Side-chain preferences of a minibinder against an Arthrobacter Hpt domain

The target was an Hpt domain-containing protein from Arthrobacter.

Target sequence: MAANKRPPLVTWSVLRRLEDEFDDPAPARSFVRDFIAYWDDRYLRLVHTVEGGDAAASLDALLSVRITATMIGATRLARLTADLESTLKRGDLGAVAEGLPEMKDCAAATIRELTRKYVNTER

Starting minibinder sequence: MKEELIKIVKKLLPKLKNEELKESVERFLRLVEKGSIEPDVRGAFEVLYHKIKRHAKEDDSEETYDIIIELIEELKDLLDEFLEEKR

Predicted complex (target, then binder):
């Protein structure tokens, strides 16, 4: 399991199941649009808490990203975030800080794919 | 206000038998407890609210279903107040 391939940027079946819970696709699309629109706020919160040495607040910020990424099917970002959570629980805030650029790049790629293939495809 | 939201969630959880509904409630609870941004909390609640309205009828007890609906509607009202007054 741990030696397997990296998850895809988006697991589309998860996002389709999220849509299927609504009578109308608008709520699922709104959640994805908000994830995209407020990503910088989430990332800046995480950077701020990590740079400030606040491990508890950093863990809170990581958890929030993992939950929301999981809900929309952003499984690669969710995996990276979970790995950072584990690193932080071992007390290694410095290694968390070193991992933030990769998380940022993963989120940017995820957002590009969601924007091109989901948000811009009007449903 | 946050504490009131959490109290309602904790009353709601033991009423639910569907594991997917429980998971949605727990996700919402975690986001509230951890001080997540408003769009994340609202979005998680919208998913939770819709799942409950759609699937809570799977409970055989009419009394239990009525209680679940009362709790989720109360939670909706409190959440609207909480997010508007967040400060």
């Amino acid at each position: 399991m741990a030696a397997n391939k990296r998850p895809p940027l988006v697991t589309w079946s998860v996002l389709r199941r999220l849509e299927d819970e609504f009578d109308d696709p608008a709520p699922a699309r709104s959640f994805v649009r908000d994830f995209i629109a407020y990503w910088d706020d989430r990332y800046l919160r995480l950077v701020h808490t990590v740079e400030g040495g606040d491990a508890a607040a950093s863990l809170d910020a990581l958890l929030s990203v993992r939950i929301t990424a999981t809900m929309i099917g952003a499984t690669r970002l969710a995996r990276l975030t979970a790995d950072l959570e584990s690193t932080l629980k071992r007390g290694d805030l410095g290694a968390v800080a070193e991992g933030l650029p990769e998380m940022k790049d993963c989120a940017a790629a995820t957002i590009r794919e969601l924007t091109r293939k989901y948000v811009n495809t009007e449903r | 206000m946050k504490e009131e939201l959490i109290k309602i969630v904790k009353k709601l959880l033991p009423k639910l038998k569907n594991e997917e509904l429980k998971e949605s409630v727990e996700r919402f609870l975690r986001l509230v407890e951890k001080g997540s941004i408003e769009p994340d909390v609202r979005g998680a609640f919208e998913v939770l609210y819709h799942k409950i309205k759609r699937h809570a009828k799977e409970d055989d007890s009419e009394e239990t279903y009525d209680i679940i609906i009362e709790l989720i509607e109360e939670l909706k009202d409190l959440l609207d107040e909480f997010l508007e007054e967040k400060r």

All structures, and all gains, losses and ties in binding, were estimated by computation rather than measured.

The first candidate carried R30G/G43F. Binder R30, in helix 2, had rested against target I67, while G43, in helix 3, only grazed target F31. The variant was expected to bind better than the starting design and became the working design. G30 kept little contact, but F43 packed among target L18, F31, M71 and I72, and binder R54 gained a salt bridge to target D23. Filling a hydrophobic pocket that glycine had left empty was the likeliest explanation, although the mutations were not separated.

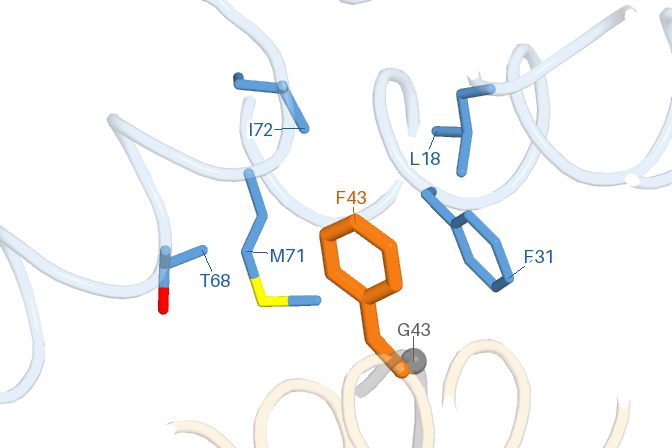
G43F with target L18, F31, T68, M71 and I72; close-ups show old side chains in gray, new ones in orange and target residues in blue. Throughout, dashed lines are the polar contacts of just the one model drawn; the text goes by what most predictions agree on, which may be fewer bonds.

G30S/E46S replaced the glycine skimming target I67 and a helix 3 glutamate lying against target F31. The pair seemed, in the model, to help binding and was carried forward. S30 lightly touched target L63 and I67, and S46 still met target F31. These contacts explained little, though removing a charge beside an aromatic ring may have helped.

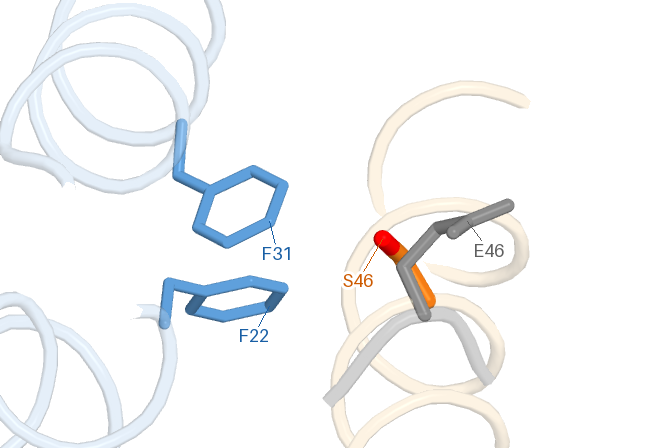
E46S with target F22 and F31.

F43Y/R54E altered the pocket phenylalanine and a helix 3 arginine that bonded to D23 and the backbone of D20 and E21 on the target. Predicted affinity fell sharply, and the candidate was discarded. No reliable pose emerged. A buried hydroxyl, or a negative charge facing acidic residues, could each have been responsible.

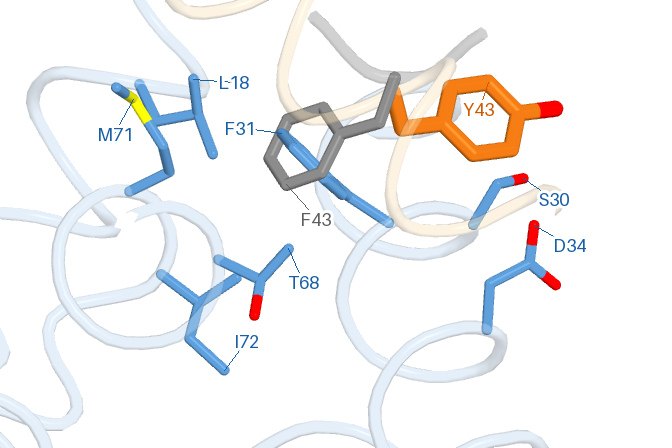
F43Y with target L18, F31, D34, M71 and I72.

D40L/F43D changed the pocket residue together with the helix 3 aspartate that formed a salt bridge with target R42 and a hydrogen bond with T68. The calculation placed it far below the working design. L40 touched a broad patch including target F31, F35 and Y38, but the bridge was gone, and D43 sat near the like charge of target D34. The extra packing apparently could not offset these mismatches.

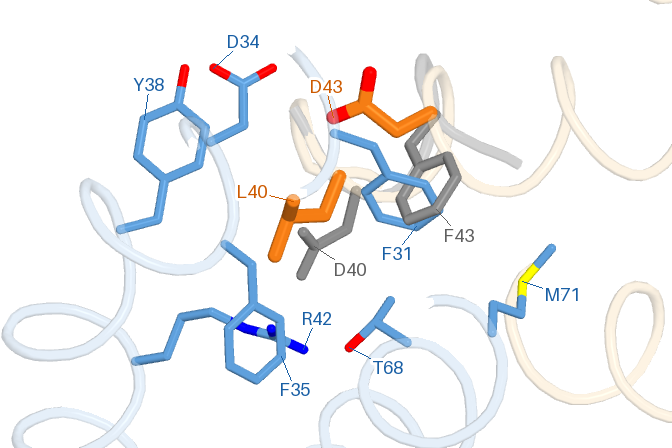
D40L/F43D with target F31, D34, Y38, R42 and T68.

In M1G/K34A, the binder's terminal methionine had no lasting target contact, whereas K34, in helix 2, had packed on target D60 and L63 and formed a salt bridge with D60. The pair was predicted to be beneficial and entered the working design. A34 remained against target D60, and its backbone hydrogen-bonded to target R45. The salt bridge was evidently dispensable, perhaps because a short side chain let the backbone settle favorably.

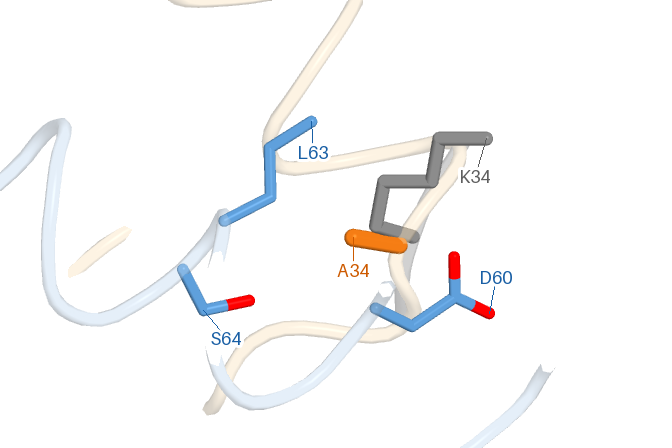
K34A with target D60, L63 and S64.

R54K/R87Q exchanged the arginine facing target D20, E21 and D23, along with a terminal residue away from the interface. According to the model, binding was essentially unaffected, so the working design stood. K54 retained the backbone hydrogen bonds and the bridge to target D23, suggesting that either positive side chain could serve.

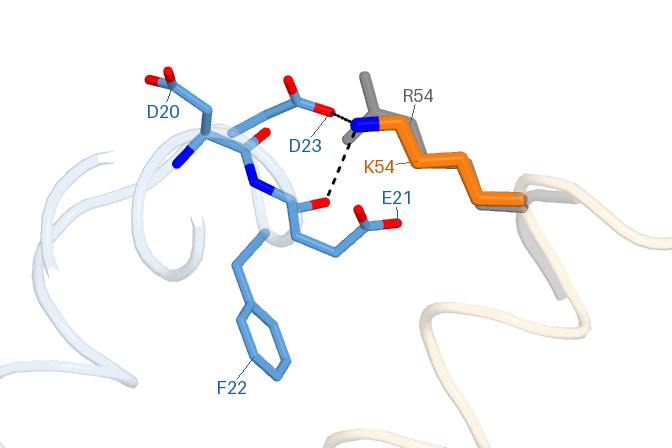
R54K with target D20, E21, F22 and D23.

R27N/K51I replaced a helix 2 arginine lying across target I67 and M71 and a helix 3 lysine resting on target E21. The variant was expected to fall far short of the working design. The pose shifted, neither new residue held a contact, and the links to target R45 and D23 disappeared. This candidate alone could not show which mutation was responsible.

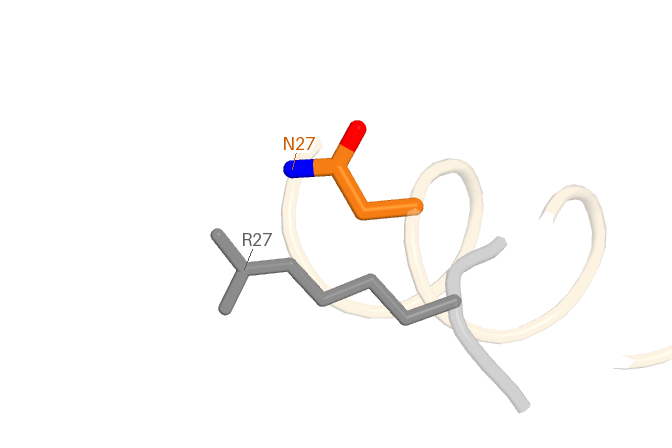
R27N, with the old binder laid onto the new pose and no target residue close enough to draw.

G35N/K51I paired the same lysine mutation with a change to a binder loop glycine that brushed target R45. It appeared to hurt computed binding severely and gave no dependable pose. Suspicion fell on the shared K51I, which removed a positive charge beside target E21.

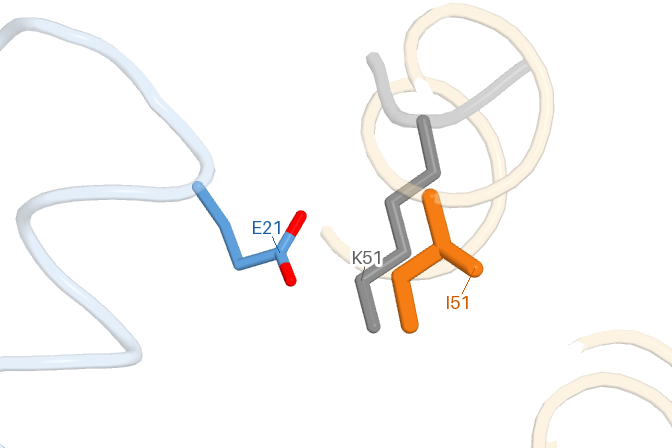
K51I with target E21.

L31F/E33Q concerned helix 2, where the binder's leucine packed on target S64 and I67 and its glutamate barely reached D60. With these mutations introduced, modelled affinity fell. The new ring extended to target T68 and M71, and Q33 stayed peripheral, but binder A44 lost contact with M71. The larger side chain may have crowded an already occupied surface.

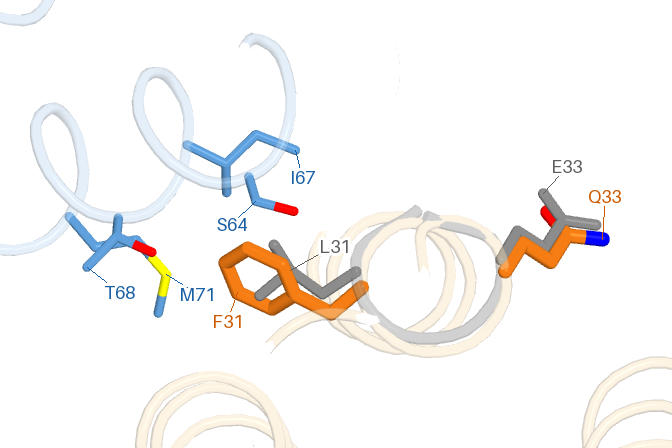
L31F/E33Q with target S64, I67, T68 and M71.

S36G/I37L altered the binder loop, whose serine hydrogen-bonded to target S64 and whose isoleucine lay against target Y38 and R42. The prediction put it level with the working design, and it was not adopted. The serine's bond and the Y38 packing were lost, but L37 still met R42, and the backbone of binder G35 bonded to target R45, possibly in compensation.

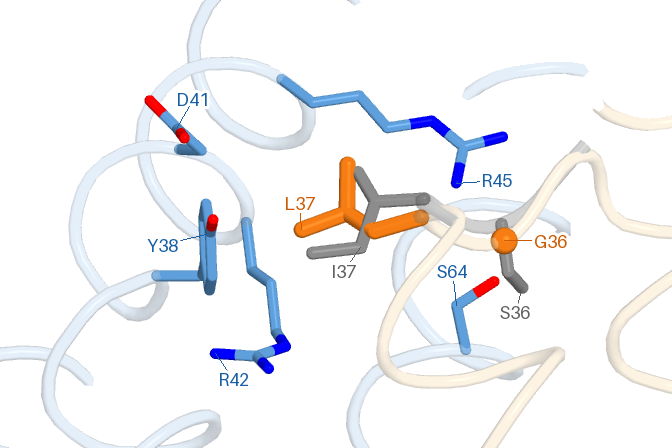
S36G/I37L with target Y38, R42, R45 and S64.

R27N/G35N revisited the arginine over target I67 and M71 and the glycine near target R45. For predicted binding the combination was neutral, and it was set aside. N27 kept the I67 contact, while the N35 backbone hydrogen-bonded to R45. Since both were tolerated with K51 intact, K51I became the probable cause of the losses in the candidates that carried it.

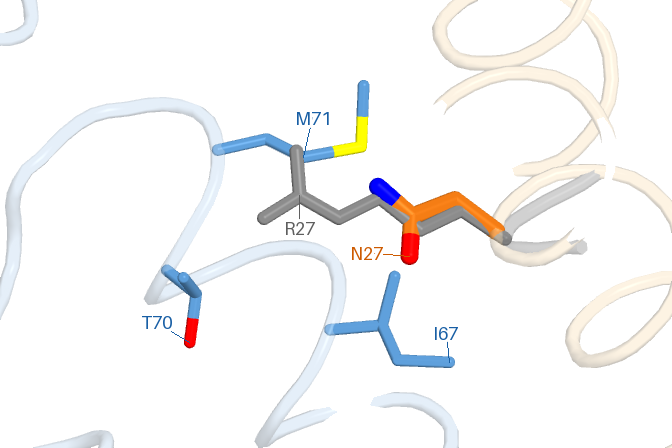
R27N with target I67, T70 and M71.

E33A/A44L changed the glutamate at the fringe of target D60 and a helix 3 alanine packed on target M71. The model indicated decreased binding. A33 remained marginal and L44 still touched M71, but binder F43 lost contact with target M71 and I72. Leucine may have been bulky enough to lever its neighbor partly out of the pocket.

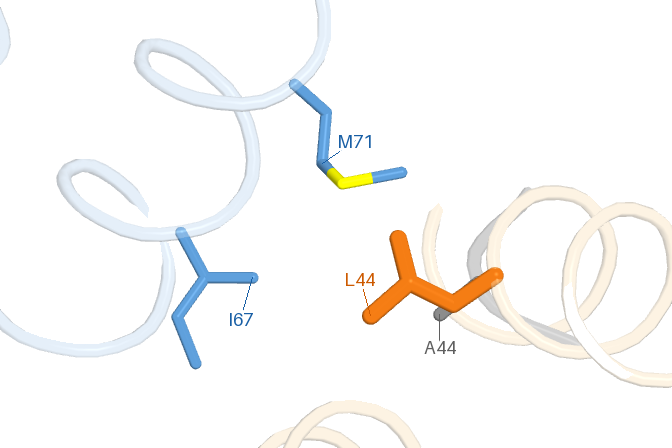
A44L with target I67 and M71.

A34P/D40S replaced the alanine whose backbone bonded to target R45 and the aspartate paired with target R42. The variant was expected to bind much less well than the working design, and it could not be placed with confidence. Proline might have distorted helix 2, while serine could not form the salt bridge.

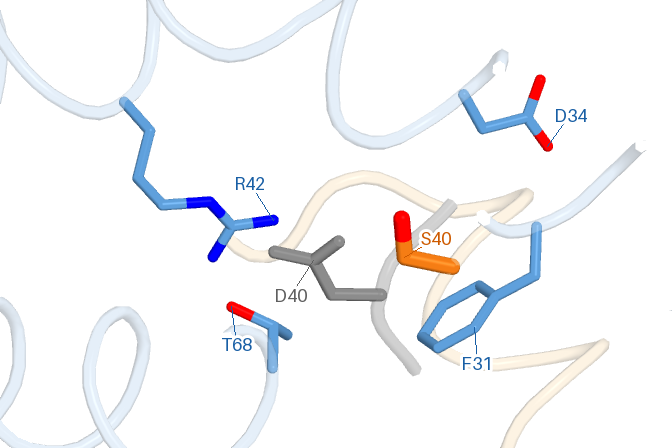
D40S with target F31, D34, R42 and T68.

P39L/D40I again removed that aspartate, along with the helix 3 proline resting on target D34 and Y38. The pair seemed very damaging to predicted binding. No trustworthy pose was found, but target R42 would have lost its charged partner, and the start of helix 3 may have been loosened.

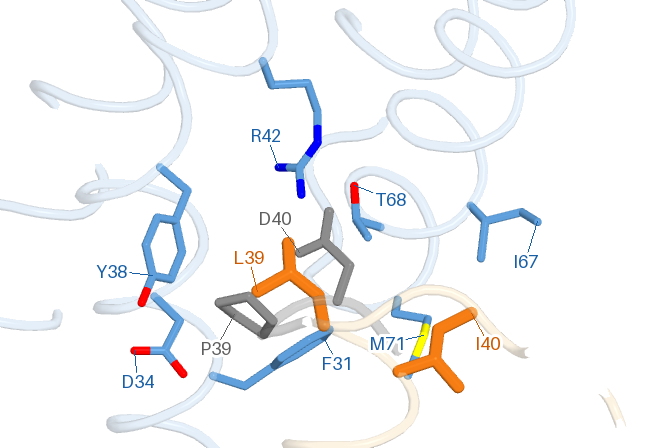
P39L/D40I with target D34, Y38, R42 and T68.

D40N/F43Q put neutral amides in place of the aspartate bridging to target R42 and the phenylalanine in the pocket. Computed affinity dropped steeply. N40 touched target T68 without the bridge, and Q43 hydrogen-bonded to target D34, keeping F31 but leaving L18, M71 and I72. Binder H50 and R54 also lost bonds to the target E21 backbone. Polar contacts seemed a poor substitute for charge pairing and hydrophobic burial.

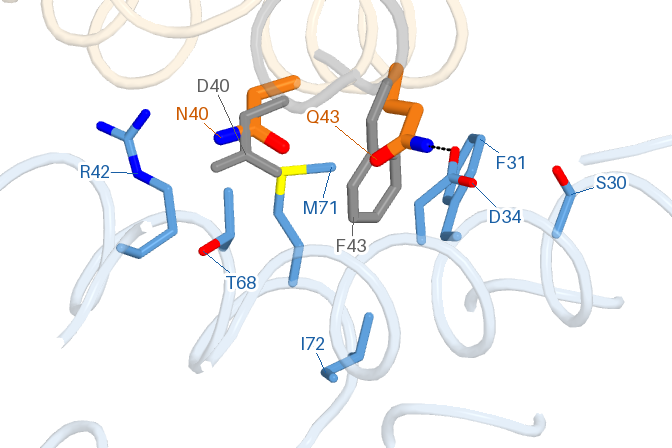
D40N/F43Q with target F31, D34, R42, T68 and M71.

I37N/F43L changed the loop residue on target Y38 and R42, together with the pocket phenylalanine. The calculation placed it alongside the working design, which was retained. N37 made only glancing contact, but L43 packed on target F31 and M71. Binder K51 gained a salt bridge to target E21 as H50 and H55 lost hydrogen bonds there. A smaller nonpolar residue apparently sufficed in the pocket.

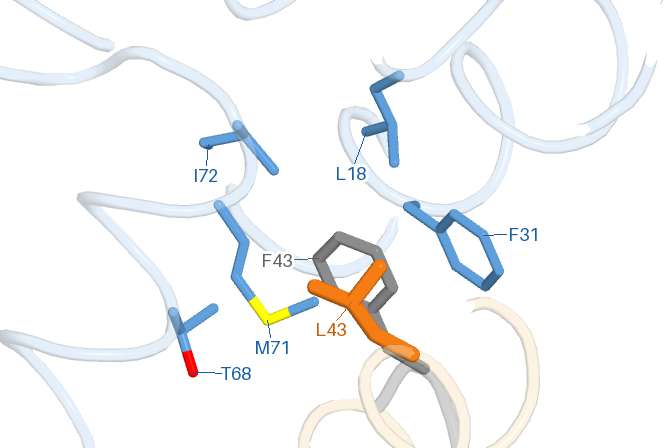
F43L with target L18, F31, T68, M71 and I72.

F43M/A44V altered the pocket residue and the adjacent alanine on target M71. Its predicted effect was neutral, and it was not carried forward. M43 packed on target F31, T68 and M71, and V44 stayed on M71. Hydrophobic character thus seemed more important than an aromatic ring at 43, and modest extra bulk fitted at 44, at least beside flexible methionine.

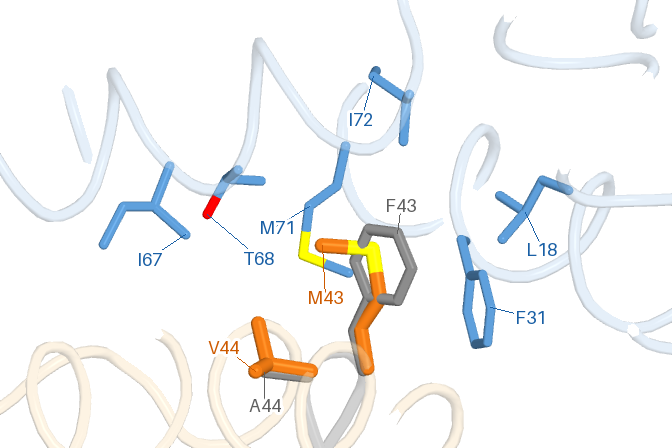
F43M/A44V with target F31, I67, T68 and M71.

A34P/K51F replaced the alanine near target R45 and D60 and the lysine against target E21. According to the model, binding decreased greatly, and no credible pose remained. Both mutations echoed earlier losses, so either backbone strain or the missing positive charge could have accounted for it.

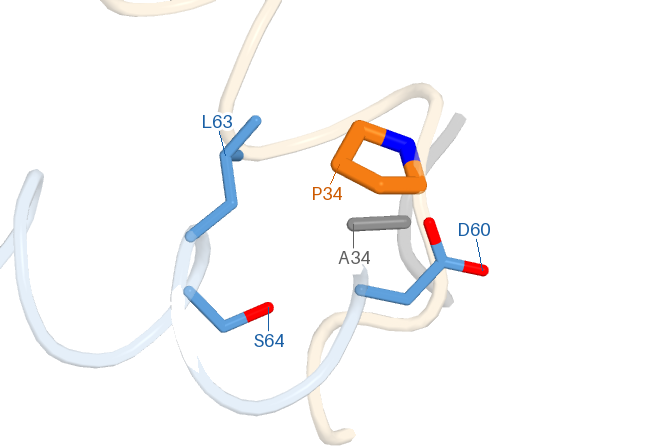
A34P with target D60, L63 and S64, the variant laid onto the earlier design's pose.

The best design overall was the fifth candidate, which had accumulated M1G/R30S/K34A/G43F/E46S and was predicted to bind far better than the start, with a confidently modelled interface.

Final sequence: GKEELIKIVKKLLPKLKNEELKESVERFLSLVEAGSIEPDVRFAFSVLYHKIKRHAKEDDSEETYDIIIELIEELKDLLDEFLEEKR

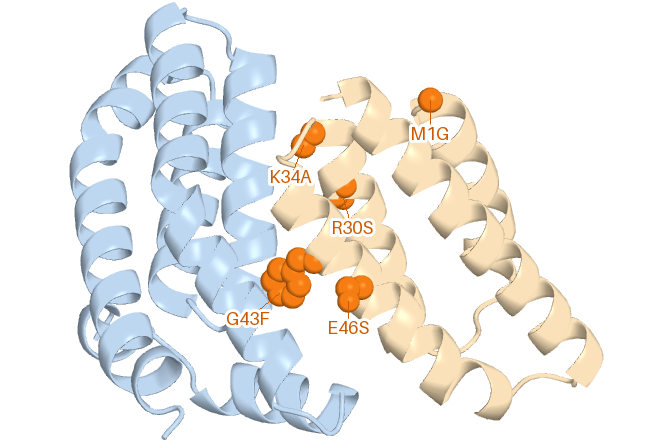
The final complex, with the target in pale blue, the binder in pale orange and side chains differing from the start as orange spheres.

Taken together, the predictions favored a hydrophobic anchor supported by complementary charges. Binder position 43 needed a nonpolar side chain against target F31 and M71: phenylalanine also reached L18 and I72, and leucine and methionine were tolerated, whereas candidates with tyrosine, aspartate or glutamine fared badly. Aspartate was favored at binder 40, opposite target R42, although it was never replaced alone. The target's acidic D20, E21 and D23 were best met by lysine at binder 51 and arginine or lysine at 54, with H50 and H55 adding hydrogen bonds.

Around these sites, the predictions favored modest side chains on the binder: leucine at 31, alanine or valine at 44, alanine at 34 and serine at 30 and 46. Binder positions 27 and 35 to 37 accepted the substitutions tried when the anchors were suitably filled. The changes to avoid, all inferred from paired mutations, were polarity at 43, loss of the charge at 40, hydrophobic residues at 51, a negative charge at 54, large side chains at 31 or 44, proline at 34 and possibly removal of the proline at 39.